# Designing a minibinder against a 2TM domain-containing protein from Solitalea

Target sequence: MPQPKNDFAFLRKWEKERKENKWRFAIRIGILRYTLPVIAIVTIYDLINGIKDFDLYLKIRVWYGIPIYLLCGLLGGLLMWYNNEKRYKSLKGLD

Starting binder: DDDDDDDDDDDDDLLIFKLMYLLHIAIDLKFDKVIEKYQKKKEDEEEDDEDEDDLLEELIKEALKEIFLLIIIFIVIILDIQEQQLHHQ

Predicted complex (target, then binder):
Amino acid sequence: MPQPKNDFAFLRKWEKERKENKWRFAIRIGILRYTLPVIAIVTIYDLINGIKDFDLYLKIRVWYGIPIYLLCGLLGGLLMWYNNEKRYKSLKGLD
Amino acid sequence: DDDDDDDDDDDDDLLIFKLMYLLHIAIDLKFDKVIEKYQKKKEDEEEDDEDEDDLLEELIKEALKEIFLLIIIFIVIILDIQEQQLHHQ
């Protein structure tokens, strides 16, 4: 994906993306790009090392862990959206 | 096409990605400690009762408090880094 190397390219790209709901953006970037790969890697690592108590592992990781991981991913995506919005307003001269 | 010397802005996204990755790993380690503490206490006491579920819930609550603090610290760090790079006046 081409990176915006100047402010003009950034403005054109972000103008399209900011029309979408910020929550939808956060899910696509924060959860799909960051949280899901980390969860997959950690889960595979645990399976390779062996799980001694499967019921305990599921209770801890699934019931308590996954909701927290998803919230962290969503938060990260919202922070990225906020950062892009600040840059957009700065370039447009809105402060 | 062009190589750009201003890769520092792209490093912001990479930095946030690394911090997100580290946060998730830190949370996983906290849950690993809960599992180890619970299994160790269960072996030492050898009691077969339902109070073991209460012990697990207390250990989970303690870990959640630590994880919550980690998340708050993470948020503060991310916002501070982003504000510095935007040269907020």

All structures and binding changes here are computed predictions, not measurements.

## Q82T

Q: What does Q82T do to the binder's predicted affinity for the target?

A: It raises it. On the binder's second helix, Q82 rests against target N83. The shorter threonine hydrogen-bonds to N83 and also meets target Y82 and K86, which suggests a closer fit. This mutant becomes the running best.

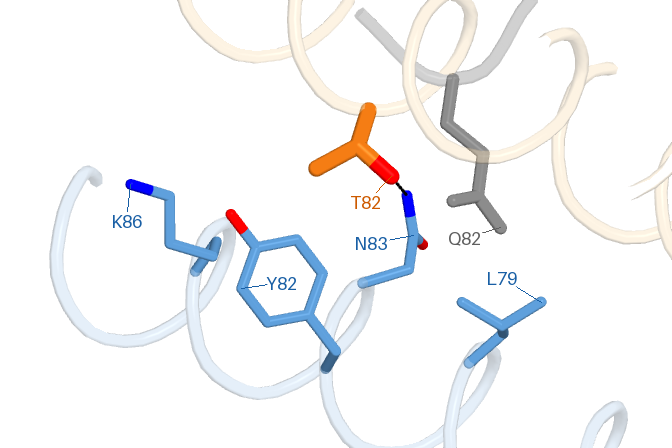
Q82T beside target L79, Y82, N83 and K86, with the old side chain gray, the new one orange and target residues blue. Here and below, any dashes link polar atoms that lie close in one sampled model; the discussion ignores those that don't recur across predictions.

## D6E

Q: After D6E, is the binder predicted to attach better?

A: No, about as before. This loop aspartate only grazes target K5 and N6, and glutamate keeps the charge without finding a lasting partner. The running best stays.

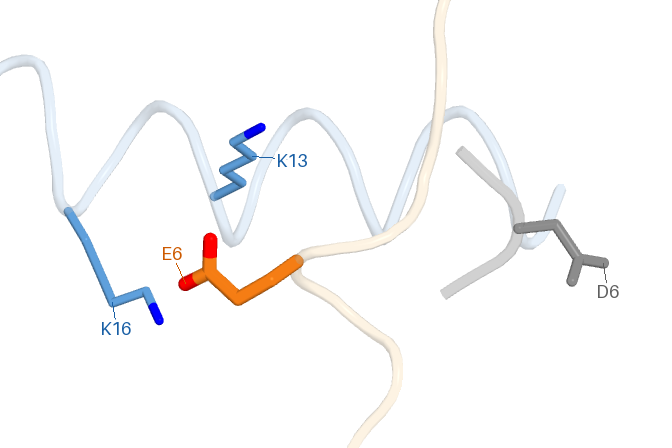
D6E with target K13 and K16, the old binder overlaid on the new pose.

## D32L+Q85L

Q: How does D32L+Q85L compare with the running best?

A: It probably matches it, and is not kept. In the first helix, binder D32 forms a salt bridge with target R61 but lies near the like-charged D46. Leucine gives up both attraction and repulsion while touching target D46 and Y57. Binder L85 loses glutamine's hydrogen bond to target N83. Gains and losses may cancel.

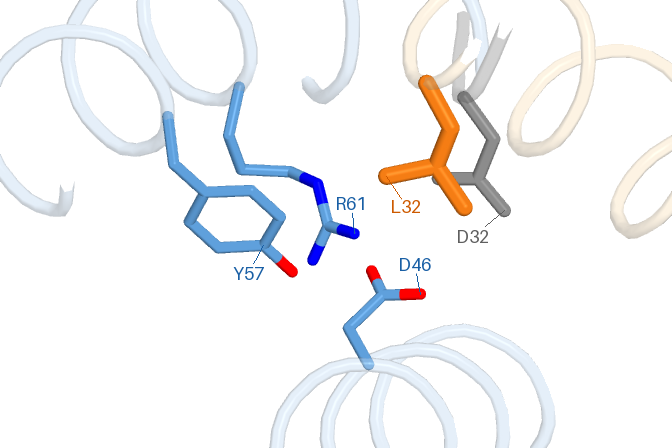
D32L with target D46, Y57 and R61.

## D7L+D8I+D28W

Q: What does D7L+D8I+D28W do to predicted affinity?

A: It raises it. Binder loop positions 7 and 8 make no steady contact before or after. In the first helix, W28 gives up aspartate's salt bridge to target R61, but lies against V42, Y45, D46 and R61 and hydrogen-bonds to D46. A broad ring with an NH donor plausibly suits this mixed surface, though this mutant cannot apportion credit. All three substitutions carry forward.

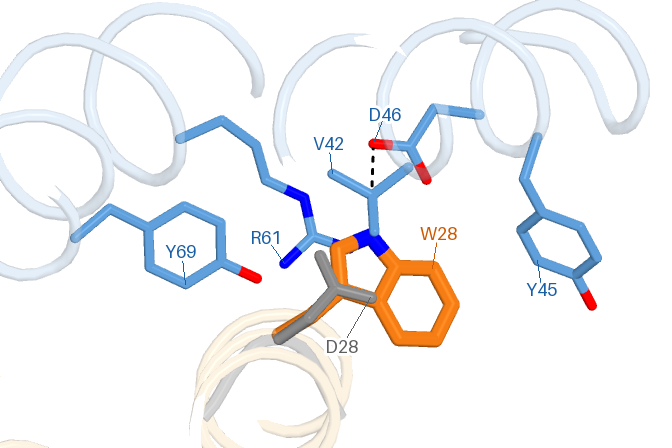
D28W with target V42, Y45, D46, R61 and Y69.

## H24F+Q39F

Q: Is the binder expected to attach better after H24F+Q39F?

A: No, less well. At first-helix position 24, phenylalanine keeps target V38 and Y69 but loses histidine's hydrogen bonds and its contacts with T35 and C72. Farther along, binder F39 adds target K52 and D53 to glutamine's contact with L56. Either ring could be responsible, and neither is kept.

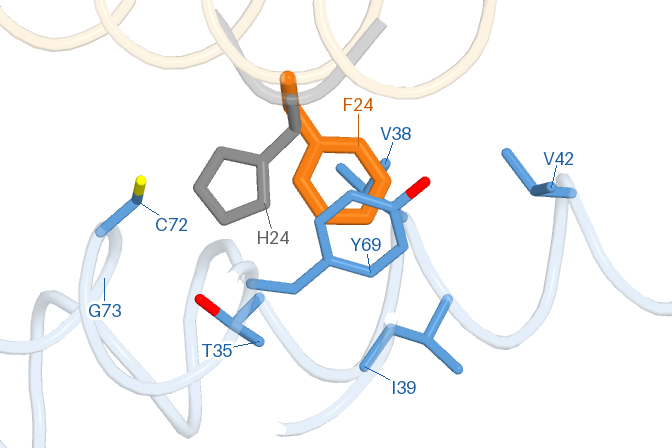
H24F with target T35, V38, Y69 and C72.

## D12A+W28D

Q: How does D12A+W28D compare with the running best?

A: It probably underperforms and is dropped. Binder D12 only brushes target R87, so alanine has little to lose. Binder D28 regains the salt bridge to target R61, but abandons Y45 and puts a negative charge beside D46, making it the likelier cause.

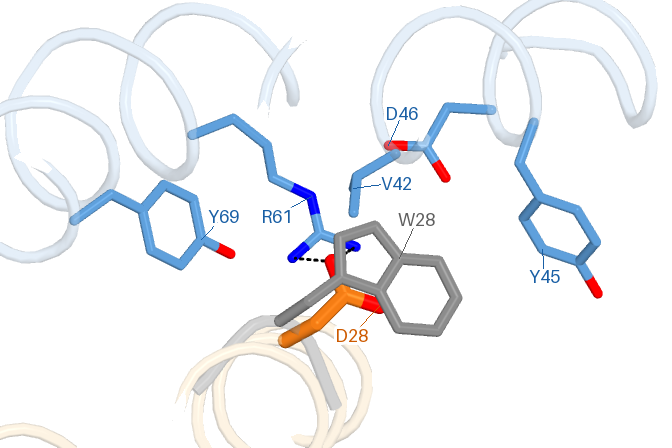
W28D with target V42, Y45, D46 and R61.

## I16V+F74L

Q: What does I16V+F74L do to predicted affinity?

A: It lowers it. Binder I16, in the first helix, rests on target M80 and N83, whereas valine only skims Y34 and N83. In the second helix, binder F74 covers target G76 and L79, while leucine makes no steady contact. Both smaller side chains seem to fall short, and the running best stands.

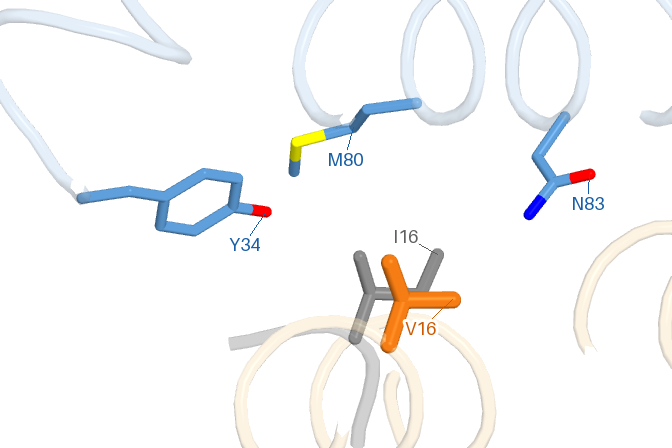
I16V with target Y34, M80 and N83.

## I35V+Y38R

Q: Is the binder predicted to attach better after I35V+Y38R?

A: No, less well, so the pair is discarded. Late in the binder's first helix, position 35 still touches target L56 and I60, and position 38 still touches L56. The contacts do not explain the loss, although a smaller side chain and a new charge might both suit this hydrophobic patch poorly.

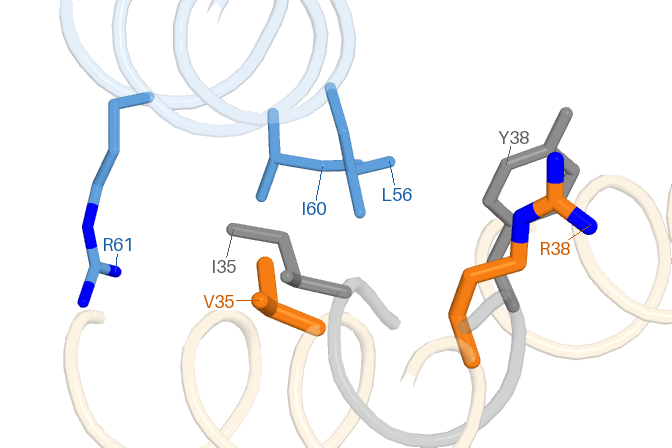
I35V+Y38R with target L56, I60 and R61.

## Y38M+E57D

Q: How does Y38M+E57D compare with the running best?

A: It probably matches it, and is not adopted. Binder M38 keeps tyrosine's contact with target L56, so a ring appears dispensable there. In the binder's second helix, D57 forms a salt bridge to target K59 that glutamate lacked, without an evident net benefit.

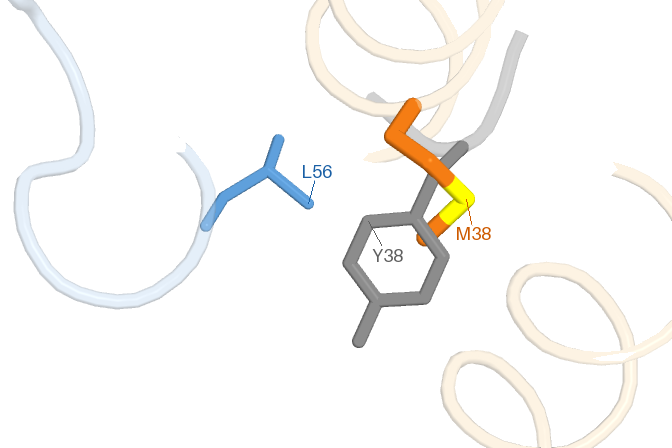
Y38M with target L56.

## I35A

Q: What does I35A do to predicted affinity?

A: It lowers it. Binder I35 nestles against target L56 and I60, which alanine scarcely reaches. This lone substitution suggests that the patch needs hydrophobic bulk, consistent with the earlier valine mutant. Isoleucine stays.

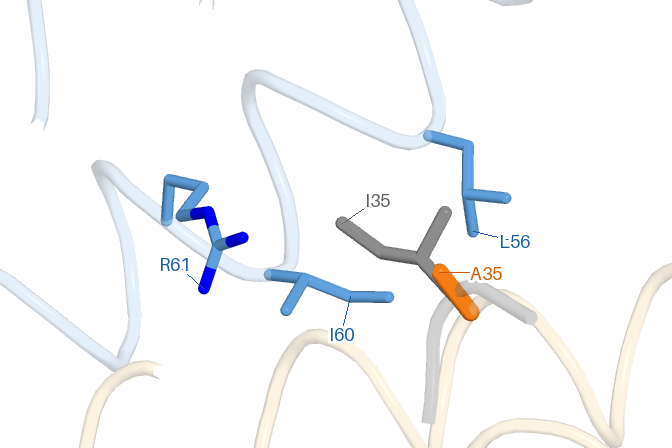
I35A with target L56, I60 and R61.

## H24F

Q: Is the binder expected to attach better after H24F alone?

A: No, about as before, so H24 remains. Phenylalanine loses the hydrogen bond to target T35, but this time keeps histidine's contacts with T35, V38, Y69 and C72. Either ring seems to fit. The loss with H24F+Q39F therefore points to Q39F, alone or in combination.

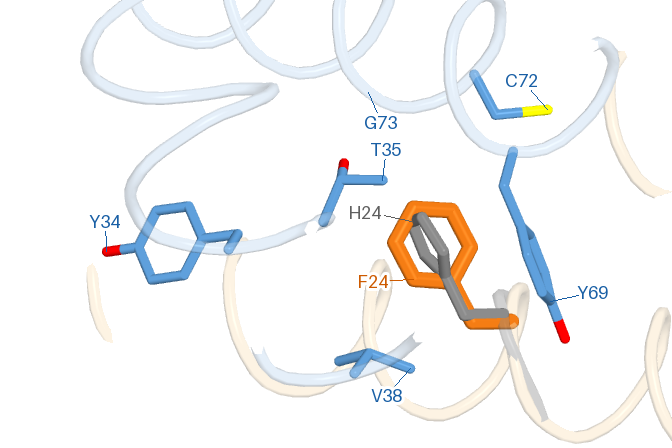
H24F with target T35, V38, Y69 and C72.

## D13N+Q39L

Q: How does D13N+Q39L compare with the running best?

A: It probably outperforms it, and both substitutions carry forward. Early in the first helix, binder D13 hardly reaches target N84, while neutral asparagine hydrogen-bonds to it and rests on M80. Binder L39 keeps target L56 and adds K52. Phenylalanine also reached K52, so that contact alone is an unlikely explanation, and neither substitution can take sole credit.

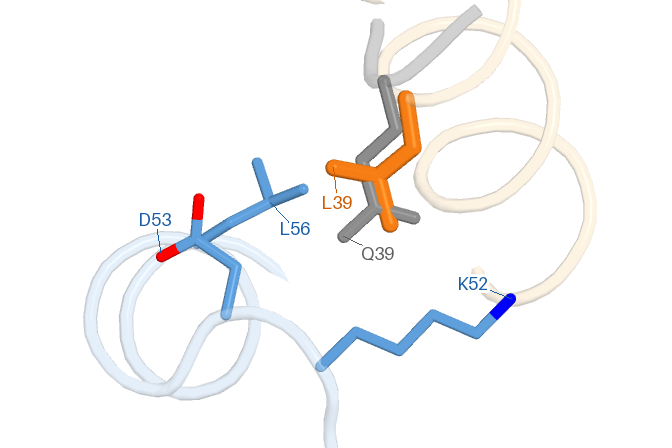
Q39L with target K52, D53 and L56.

## F17L+F31K+I75T

Q: What does F17L+F31K+I75T do to predicted affinity?

A: It lowers it sharply. Binder F31, midway along the first helix, lies across target I60, Y64, G65 and I68. Lysine keeps only I60 of these, turning toward Y57 and a salt bridge with D46. Binder L17 loses target I29, and binder T75 shifts from target L75 to L79. Uncovering the hydrophobic surface beneath F31 is a plausible cause, though it is not isolated. Nothing is kept.

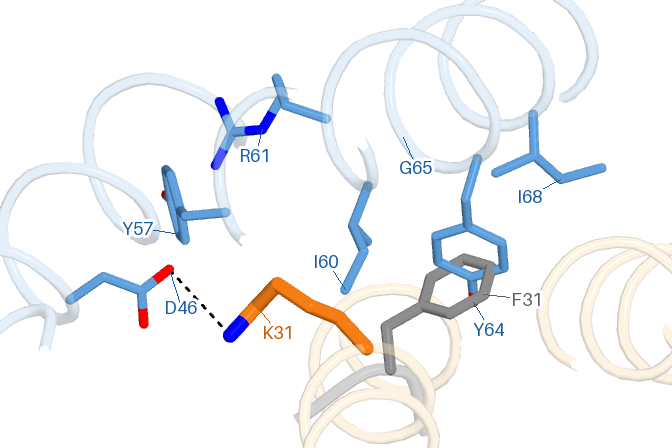
F31K with target D46, Y57, I60, Y64, G65 and I68.

## Y21G+F31Q+V34L

Q: Is the binder predicted to attach better after Y21G+F31Q+V34L?

A: No, less well, and all three are dropped. Binder Q31 hydrogen-bonds to target R61 and Y69 but leaves Y64, G65 and I68. Binder G21 loses tyrosine's side-chain contact with target Y34, and glycine tends to destabilize helices. Binder L34 touches target I60 as valine did. Either lost ring could matter.

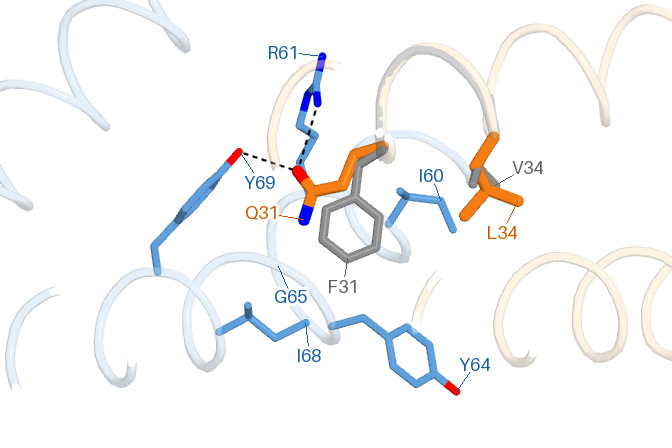
F31Q+V34L with target I60, R61, Y64, G65, I68 and Y69.

## W28D

Q: How does W28D alone compare with the running best?

A: It probably underperforms, so W28 stays. Aspartate forms a salt bridge with target R61 and a hydrogen bond with Y69, but loses Y45 and replaces the hydrogen bond to D46 with like-charge proximity. This isolates tryptophan's advantage and supports its role in the earlier gain.

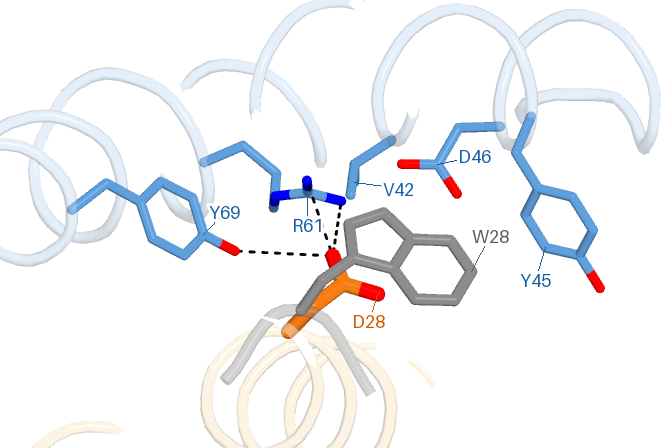
W28D with target V42, Y45, D46, R61 and Y69.

## W28D+I60L+Q85I

Q: What does W28D+I60L+Q85I do to predicted affinity?

A: It lowers it greatly, and the running best holds. Binder D28 again sits near target D46. In the second helix, binder L60 keeps target I60 and Y64, while binder I85 loses glutamine's hydrogen bond to target N83 and its contact with R87. The drop exceeds that of W28D alone, so one or both companions probably contribute.

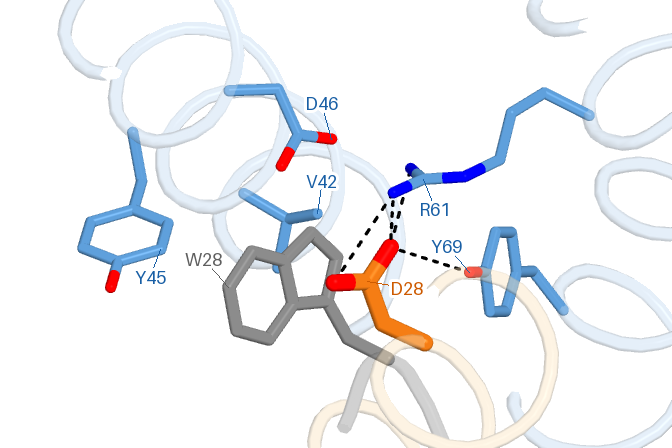
W28D with target V42, Y45, D46, R61 and Y69.

## L39H+I67L

Q: Is the binder expected to attach better after L39H+I67L?

A: No, less well, so neither is kept. Binder H39 retains target L56 but loses leucine's contact with K52. Second-helix position 67 only grazes target I68 with either side chain. The more polar ring at 39 is the likelier cause.

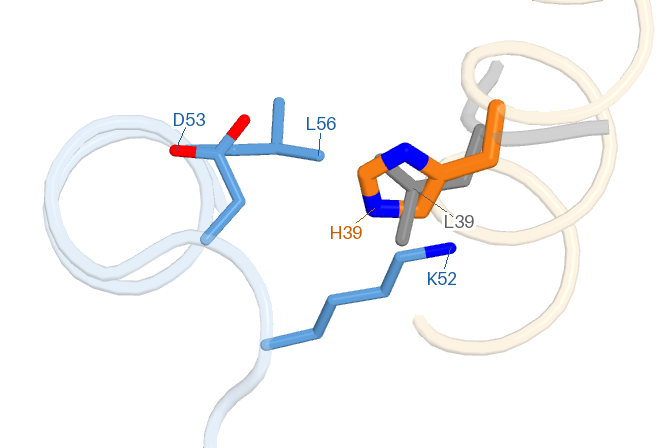
L39H with target K52, D53 and L56.

## F17A+H24F

Q: How does F17A+H24F compare with the running best?

A: It probably outperforms it, and both substitutions are kept. Binder A17 retains target Y34 but gives up I29 and M80. Binder F24 keeps target T35, V38, Y69 and C72, without the hydrogen bond to T35. The contacts do not explain the gain. H24F alone was neutral in an earlier background, which hints at F17A or the combination, perhaps because helix-friendly alanine lets the binder settle better.

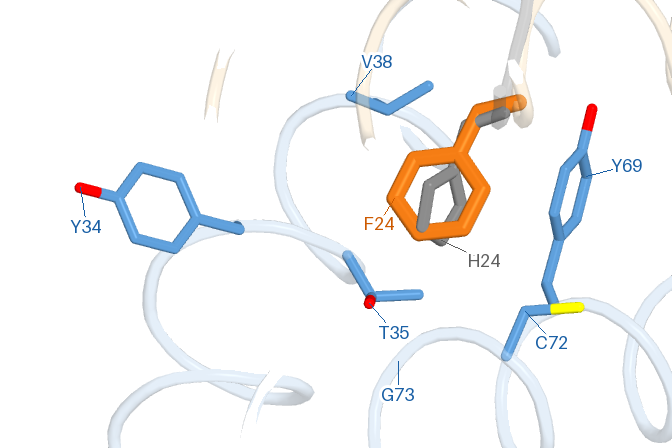
H24F with target Y34, T35, V38, Y69 and C72.

## What this target wants

The best design overall carries D7L+D8I+D13N+F17A+H24F+D28W+Q39L+Q82T. It is predicted to bind far better than the starting design, with a confidently modelled interface.

Final binder: DDDDDDLIDDDDNLLIAKLMYLLFIAIWLKFDKVIEKYLKKKEDEEEDDEDEDDLLEELIKEALKEIFLLIIIFIVIILDITEQQLHHQ

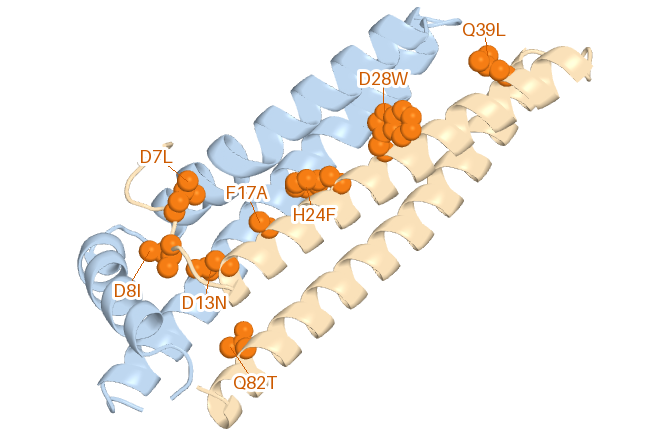
The final complex, with the target pale blue, the binder pale orange and side chains that differ from the start as orange spheres.

The predictions favor a largely hydrophobic face on the binder's first helix. The clearest preferences, each tested alone, are tryptophan over aspartate at 28, facing target V42, Y45, D46 and R61, and isoleucine over alanine at 35, against target L56 and I60. On the second helix, they favor a small polar threonine at 82, beside target N83.

Combined mutants suggest keeping binder F31 over target Y64, G65 and I68, binder I16 against target M80, and binder F74 against target G76 and L79. They also favor neutral asparagine at binder position 13 and leucine at 39. Position 24 accepts histidine or phenylalanine, position 38 tolerates methionine, and position 17 needs no large side chain.

The predictions discourage an acid at binder position 28, polar replacements for F31, smaller side chains at 35 and, more tentatively, phenylalanine or histidine at 39. In these models, a new salt bridge does not make up for lost hydrophobic contact.